A phenylalanine on a β-strand of the bacterial Co2+/Mg2+ efflux protein ApaG offers its ring to a helical minibinder of 69 residues. The structures and binding outcomes described here are all computed, and none comes from experiment.

The target sequence is: MVSYVETTNEIEVTVRPVYLDGQSDLMNRRFVFGYFVRIDNNGFEEVQLLRRHWHIRDGNGQTREVEGEGVIGIQPLIGVGEFHEYNSFCVLGSFEGSMHGTYLMERTSGERFKVNIPRFFLTAAAN

The starting binder is: SFTPEELVNIGVSIAAHKKKEYTDKELRKEMNDFIDNADVPKEVKKEAKEVFEEKFDEIKEYLKEKAKQ

Structure prediction before any mutation:
Amino acid sequence: MVSYVETTNEIEVTVRPVYLDGQSDLMNRRFVFGYFVRIDNNGFEEVQLLRRHWHIRDGNGQTREVEGEGVIGIQPLIGVGEFHEYNSFCVLGSFEGSMHGTYLMERTSGERFKVNIPRFFLTAAAN
Amino acid sequence: SFTPEELVNIGVSIAAHKKKEYTDKELRKEMNDFIDNADVPKEVKKEAKEVFEEKFDEIKEYLKEKAKQ
């Protein structure tokens, strides 16, 4: 299982994608991928995840964006030395593509900054 | 779009790839967090949580069998 990692201002984002062949439908060109996200706060202040912004590139040439408040419908607080994890899924119309994006974070001071989500590749392959 | 049943099945598949064993509390947290984060209508999320609880024991058995593979 491949992991993609990037750190921005001591916030480490790790993403692990997986192809979900049992949930995919090749006849209708529906390729379902799961991905696991872990966000580690290796800094010196608590942060709050306010918004997410995803860029999705499909191998069929299509691109799309998903933007919204928080993750899992909440804006988690991530304390010093703590982490937040969540899972989600992405559907492509082809057997491959990629995702990348940013989280908007806020420190206790009210300072806001963006944290990069590493680009990760989605490829349909038997697990 | 996905039905509530399909969403639950996606979440279970993700859980099976994430780790081999879950306590009841861990599985409920994992699945509820997944459903809440899904980019689907609020009504689908509500129904998916109901389907998950209706099938909770079946899902636990499925995950136990997948862990042996």

That ring, target Phe89, meets binder Phe2, Leu7, Ile10 and Phe34. The binder's first helix continues across target Gln23, Leu20 and Phe36, while its second forms hydrogen bonds around target Asn87 and Ser88. Each mutant is compared with the reference, the best design up to that point.

If D39F is made, binding is likely to be better. The binder's loop aspartate has no lasting partner, whereas phenylalanine lies against target Arg52, Trp54, Val66 and Gly68, probably burying additional surface. Binder Asn37 also gains a hydrogen bond to Arg52. This mutant becomes the reference.

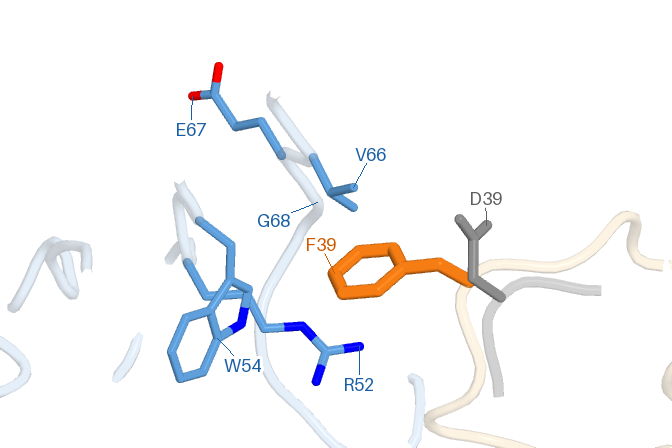
D39F, with the old side chain gray, the new one orange, and target residues including Arg52, Trp54 and Val66 blue. Dashes in these pictures mark polar contacts in a single prediction; the discussion ignores those that don't recur across predictions.

The change I10H is predicted to loosen the binder's grip greatly. In the first helix, histidine keeps isoleucine's contacts with target Gln23, Val32 and Phe89 and adds a hydrogen bond to Gln23. That bond presumably cannot repay the cost of burying a polar ring.

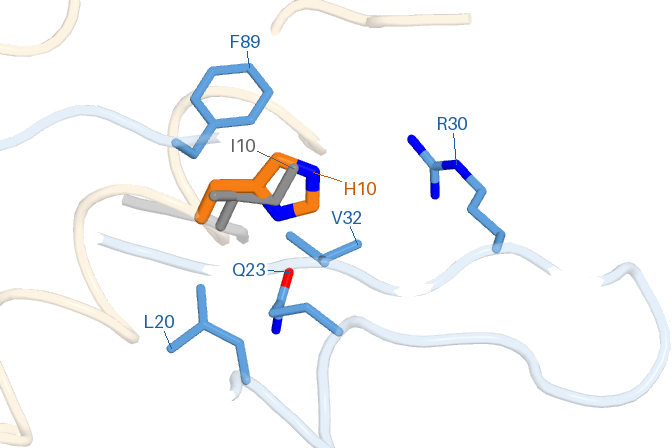
I10H beside target Gln23, Val32 and Phe89.

If I14S is applied, modelled binding falls sharply. One helical turn along, isoleucine covers target Leu20, Gly34, Phe36 and Asn87. Serine offers only a hydrogen bond to Asn87, probably leaving the space above the glycine unfilled.

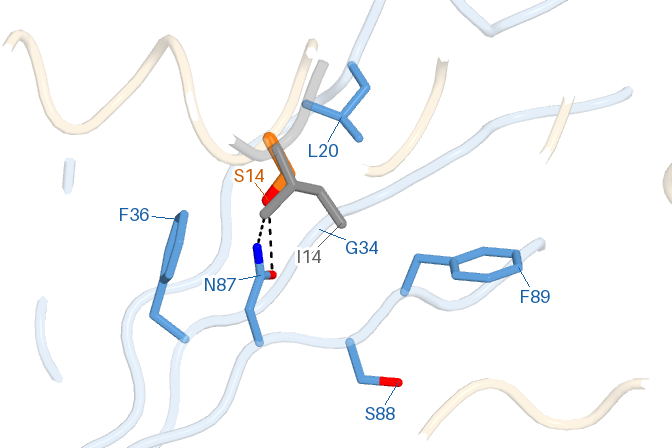
I14S beside target Leu20, Gly34, Phe36 and Asn87.

With N37D, binding is likely to be comparable. This second-helix residue gains a salt bridge to target Arg52 but loses contact with Tyr86 and a hydrogen bond to the Asn87 backbone. Gains and losses may cancel, and the reference keeps asparagine.

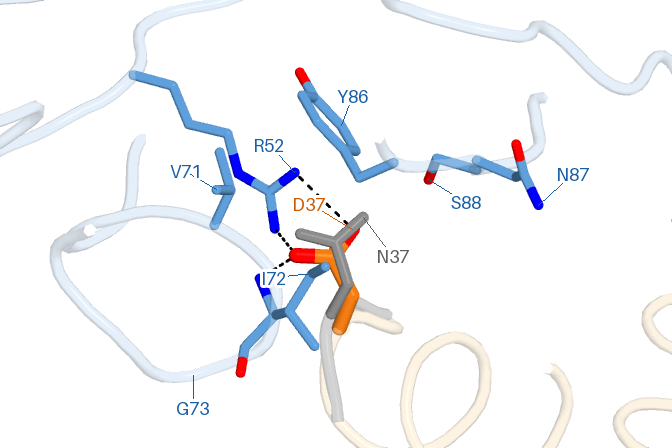
N37D among target Arg52, Ile72, Tyr86 and Asn87.

Altering the first helix by H17E leaves the predicted grip about as it was. Glutamate retains histidine's contact with target Val18 and reaches Phe36, while binder Ser13 gains a hydrogen bond to target Gln23. These additions bring no clear benefit and are not kept.

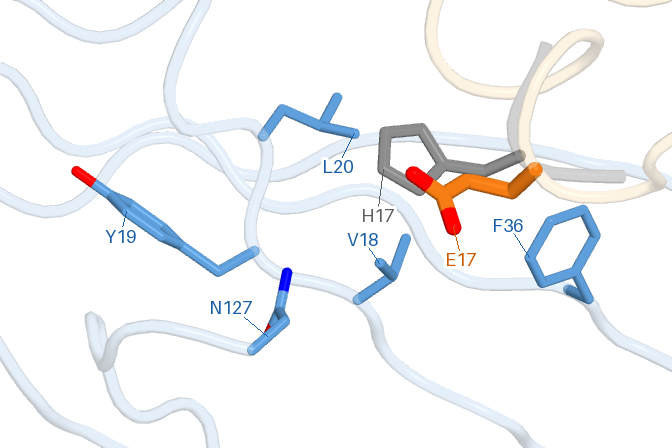
H17E near target Val18 and Phe36.

If F39Y is applied, computed binding stays flat. Tyrosine still rests on target Trp54, Val66 and Gly68, trading contact with Arg52 for a hydrogen bond to Trp54. Either aromatic ring seems to suit this patch, and phenylalanine stays.

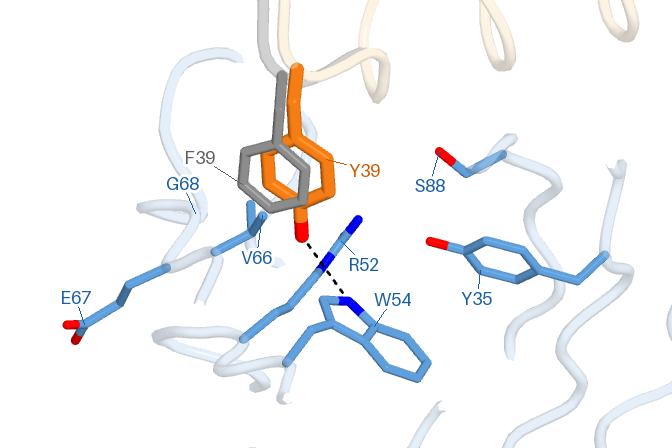
F39Y beside target Arg52, Trp54, Val66 and Gly68.

If A38F is made, binding is likely to be poorer. The binder's loop alanine only grazes target Phe89, whereas phenylalanine makes fuller contact. The contacts do not explain the loss, though crowding of neighbouring binder residues is possible.

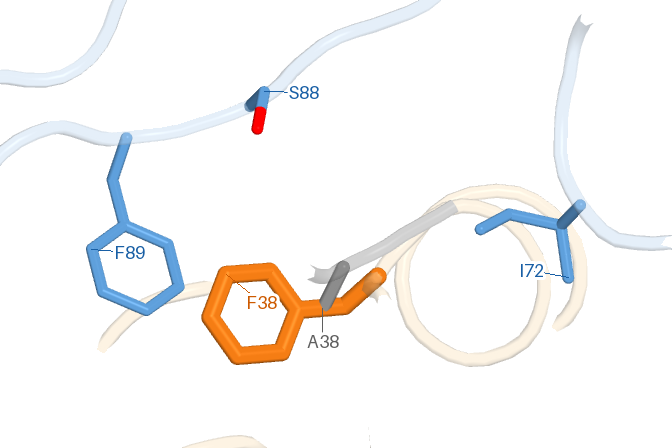
A38F near target Ile72, Ser88 and Phe89.

The paired change E6R/I10F is expected to leave the grip much the same. Binder position 6 exchanges a salt bridge with target Arg30 for a nearby like charge, while Phe10 keeps isoleucine's partners, target Gln23, Val32 and Phe89. The changes could be individually neutral or could offset each other, and neither is retained.

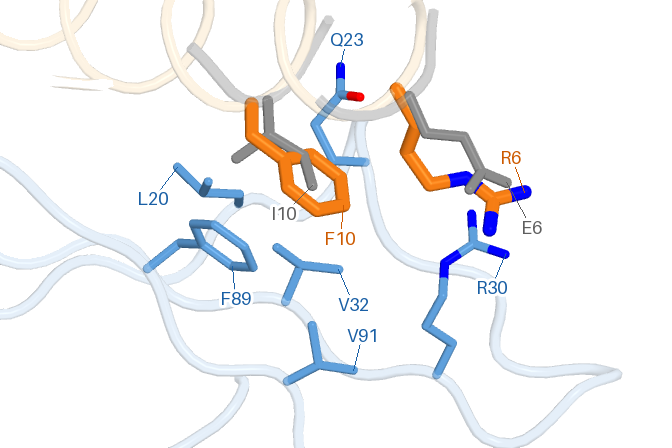
E6R/I10F with target Gln23, Arg30, Val32 and Phe89.

With I10M, predicted binding goes down. Methionine touches the same target residues, Gln23, Val32 and Phe89, so the contacts alone give no reason. Its flexible chain may cost more to immobilize than the branched isoleucine.

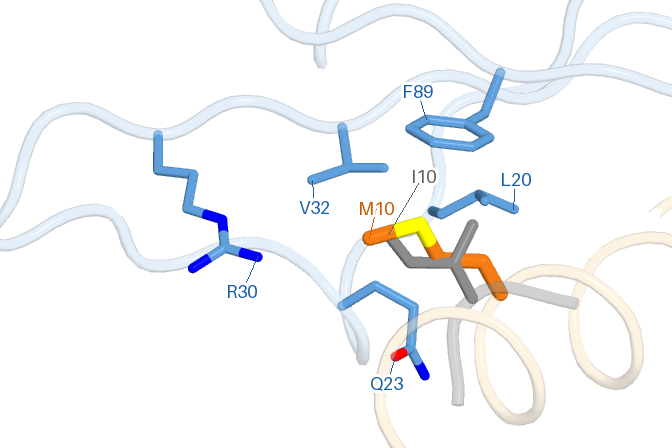
I10M beside target Gln23, Val32 and Phe89.

If F34I is made in the second helix, binding is likely to be weaker. The binder's ring spans target Asn87, Ser88 and Phe89, but isoleucine reaches only Asn87. Binder Ala38 settles against Phe89, apparently without replacing the lost coverage.

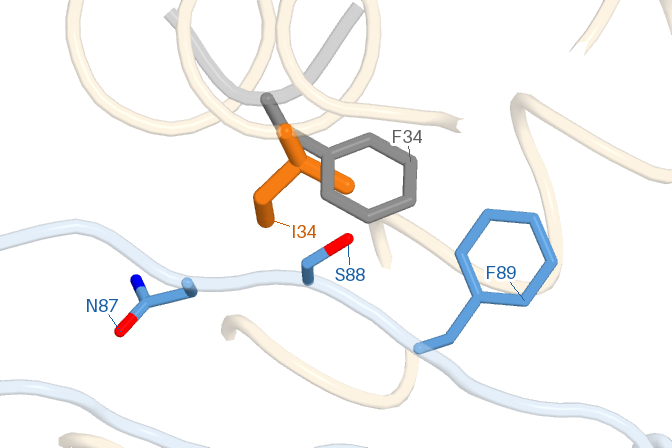
F34I over target Asn87, Ser88 and Phe89.

The binder is altered by S13F/I14A, and its modelled grip loosens severely. In the reference, Ser13 touches target Leu20 and Gln23, and Ile14 covers the patch around target Gly34. The mutant cannot be placed reliably, so added bulk, lost packing or both could be responsible.

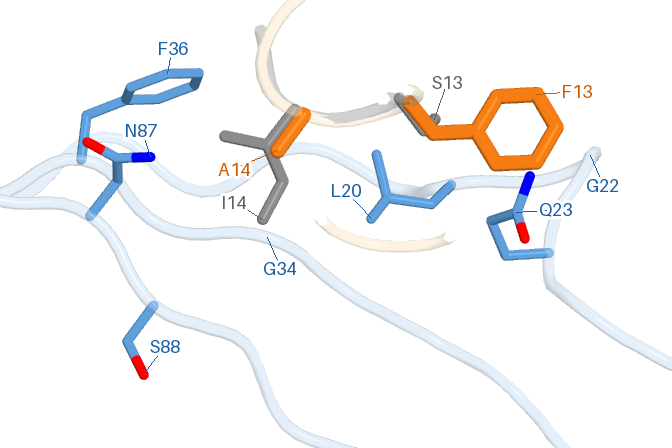
S13F/I14A laid onto the reference pose, with target Leu20, Gln23, Gly34 and Phe36.

If K18Q is applied, binding is expected to hold level. Both side chains lean from the first helix onto target Phe36, suggesting that the positive charge matters little. Lysine remains.

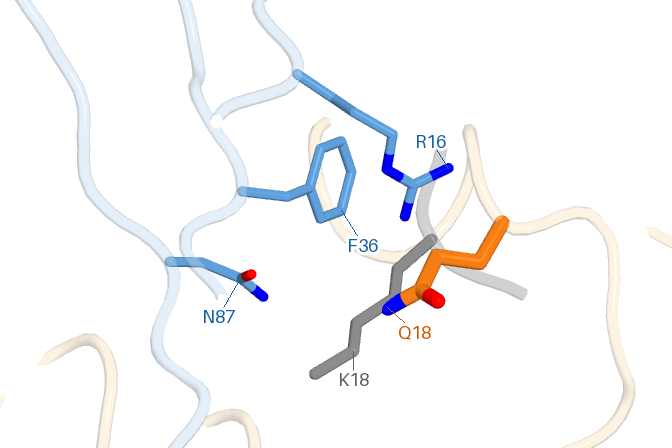
K18Q near target Arg16, Phe36 and Asn87.

With I14M, binding is likely to be stronger. Methionine preserves isoleucine's contacts with target Leu20, Gly34, Phe36 and Asn87 and adds Tyr35 and Ser88. Glycine has no side chain, and a longer, flexible nonpolar residue may better fill the room it leaves. The change is carried forward.

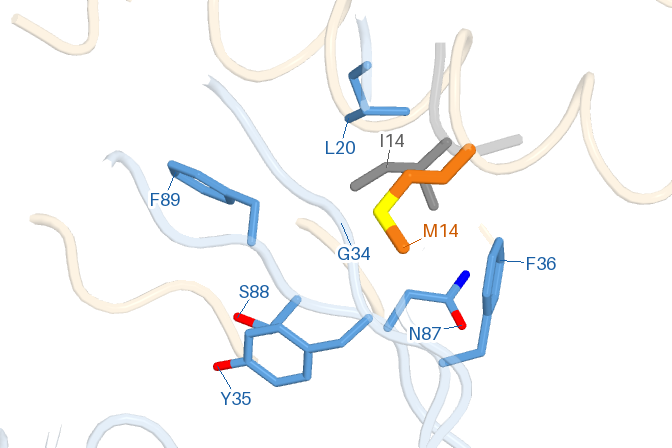
I14M among target Leu20, Gly34, Tyr35, Phe36, Asn87 and Ser88.

Altering this new reference by M14H greatly weakens its predicted hold. Methionine's broad packing around target Gly34 gives way to a complex too uncertain to interpret. A rigid, polar ring plausibly fits this largely nonpolar patch poorly.

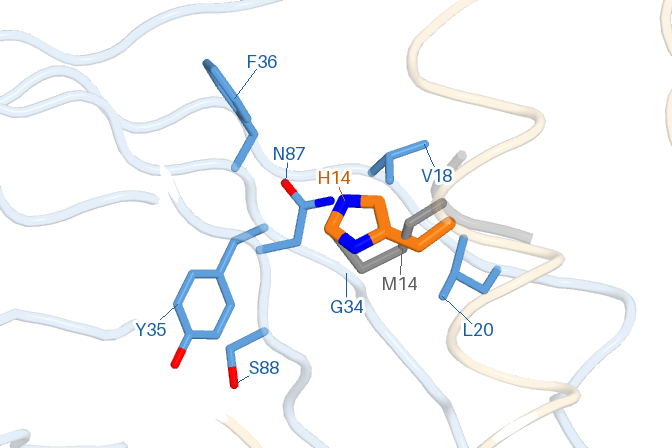
M14H with target Leu20, Gly34, Phe36 and Asn87.

If K45H is applied, computed binding stays about level. The third-helix lysine merely brushes target Gly70, and histidine has no persistent contact. The position appears peripheral, and the reference is unchanged.

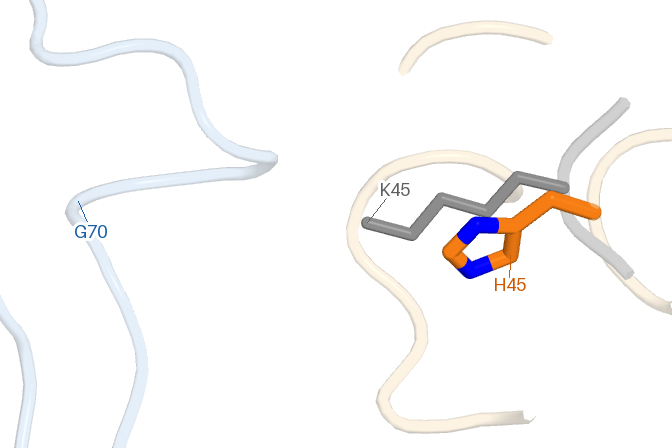
K45H near target Gly70.

If N9H/M14R is made, binding is likely to be far poorer. Binder Asn9 scarcely reaches target Gln23, whereas Met14 is surrounded by target residues, and the mutant has no dependable placement. Burying a charge at position 14 is a plausible cause, although neither change is tested alone.

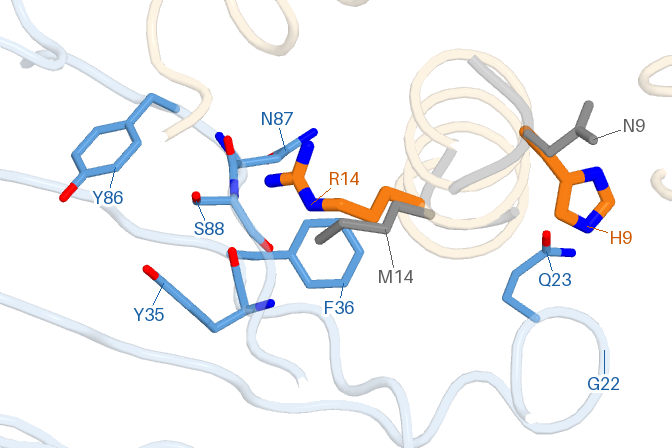
N9H/M14R laid onto the reference pose, with target Gln23, Tyr35, Phe36 and Asn87.

The change F34N loosens the modelled grip. Asparagine forms a hydrogen bond to target Asn87 but gives up the ring's packing along Asn87, Ser88 and Phe89, while binder Ala38 again meets Phe89. As with isoleucine, the smaller side chain seems to cover too little of the strand.

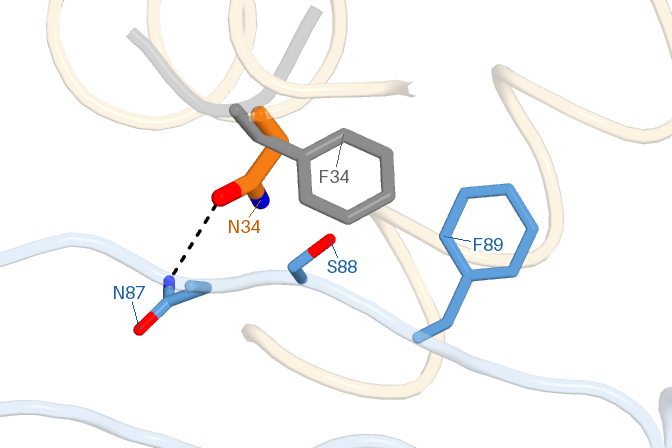
F34N over target Asn87, Ser88 and Phe89.

If F2I/S13A is applied, predicted binding goes up. In the binder's opening loop, isoleucine keeps contact with target Phe89 and loses Val91, while alanine, like serine, touches target Gln23. These contacts do not account for the gain. Alanine's preference for helices may help, but neither change can be credited alone. Both are kept.

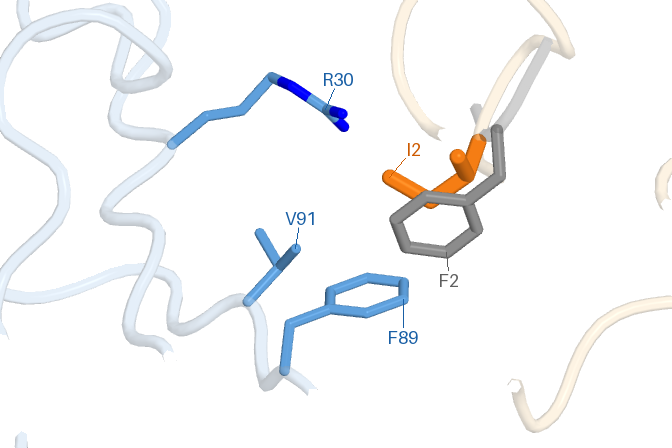
F2I beside target Arg30, Phe89 and Val91.

The best design overall thus carries F2I/S13A/I14M/D39F. Its interface is modelled with confidence, and it is predicted to bind far better than the starting binder.

Its sequence is: SITPEELVNIGVAMAAHKKKEYTDKELRKEMNDFIDNAFVPKEVKKEAKEVFEEKFDEIKEYLKEKAKQ

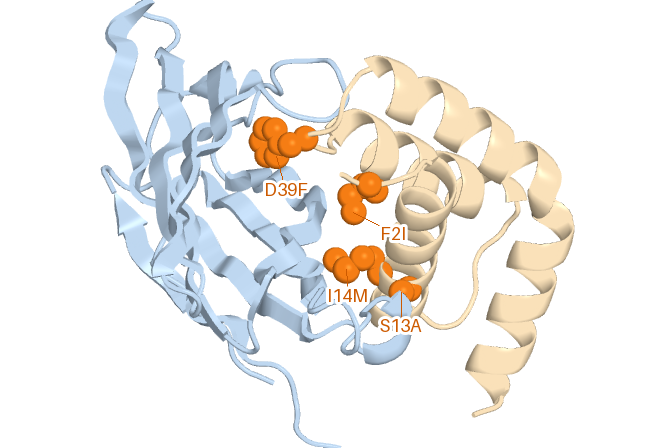
The final complex, with the target pale blue, the binder pale orange and the side chains that differ from the start as orange spheres.

The predictions favor a binder that covers the strands of ApaG with well-fitted nonpolar side chains. Four binder positions stand out: isoleucine at 10 against target Val32 and Phe89, methionine ahead of isoleucine at 14 over target Gly34, phenylalanine at 34 along target Asn87 to Phe89, and phenylalanine or tyrosine at 39 beside target Trp54. Binder Ile2 and Ala13 are favored as a pair, while positions 17, 18, 37 and 45 tolerate the polar replacements tried.

The predictions disfavor polar side chains at binder positions 10, 14 and 34, even where they add a hydrogen bond. Shape appears to matter as well, since methionine at 10, isoleucine at 34 and phenylalanine at 38 are all nonpolar and all weaken modelled binding.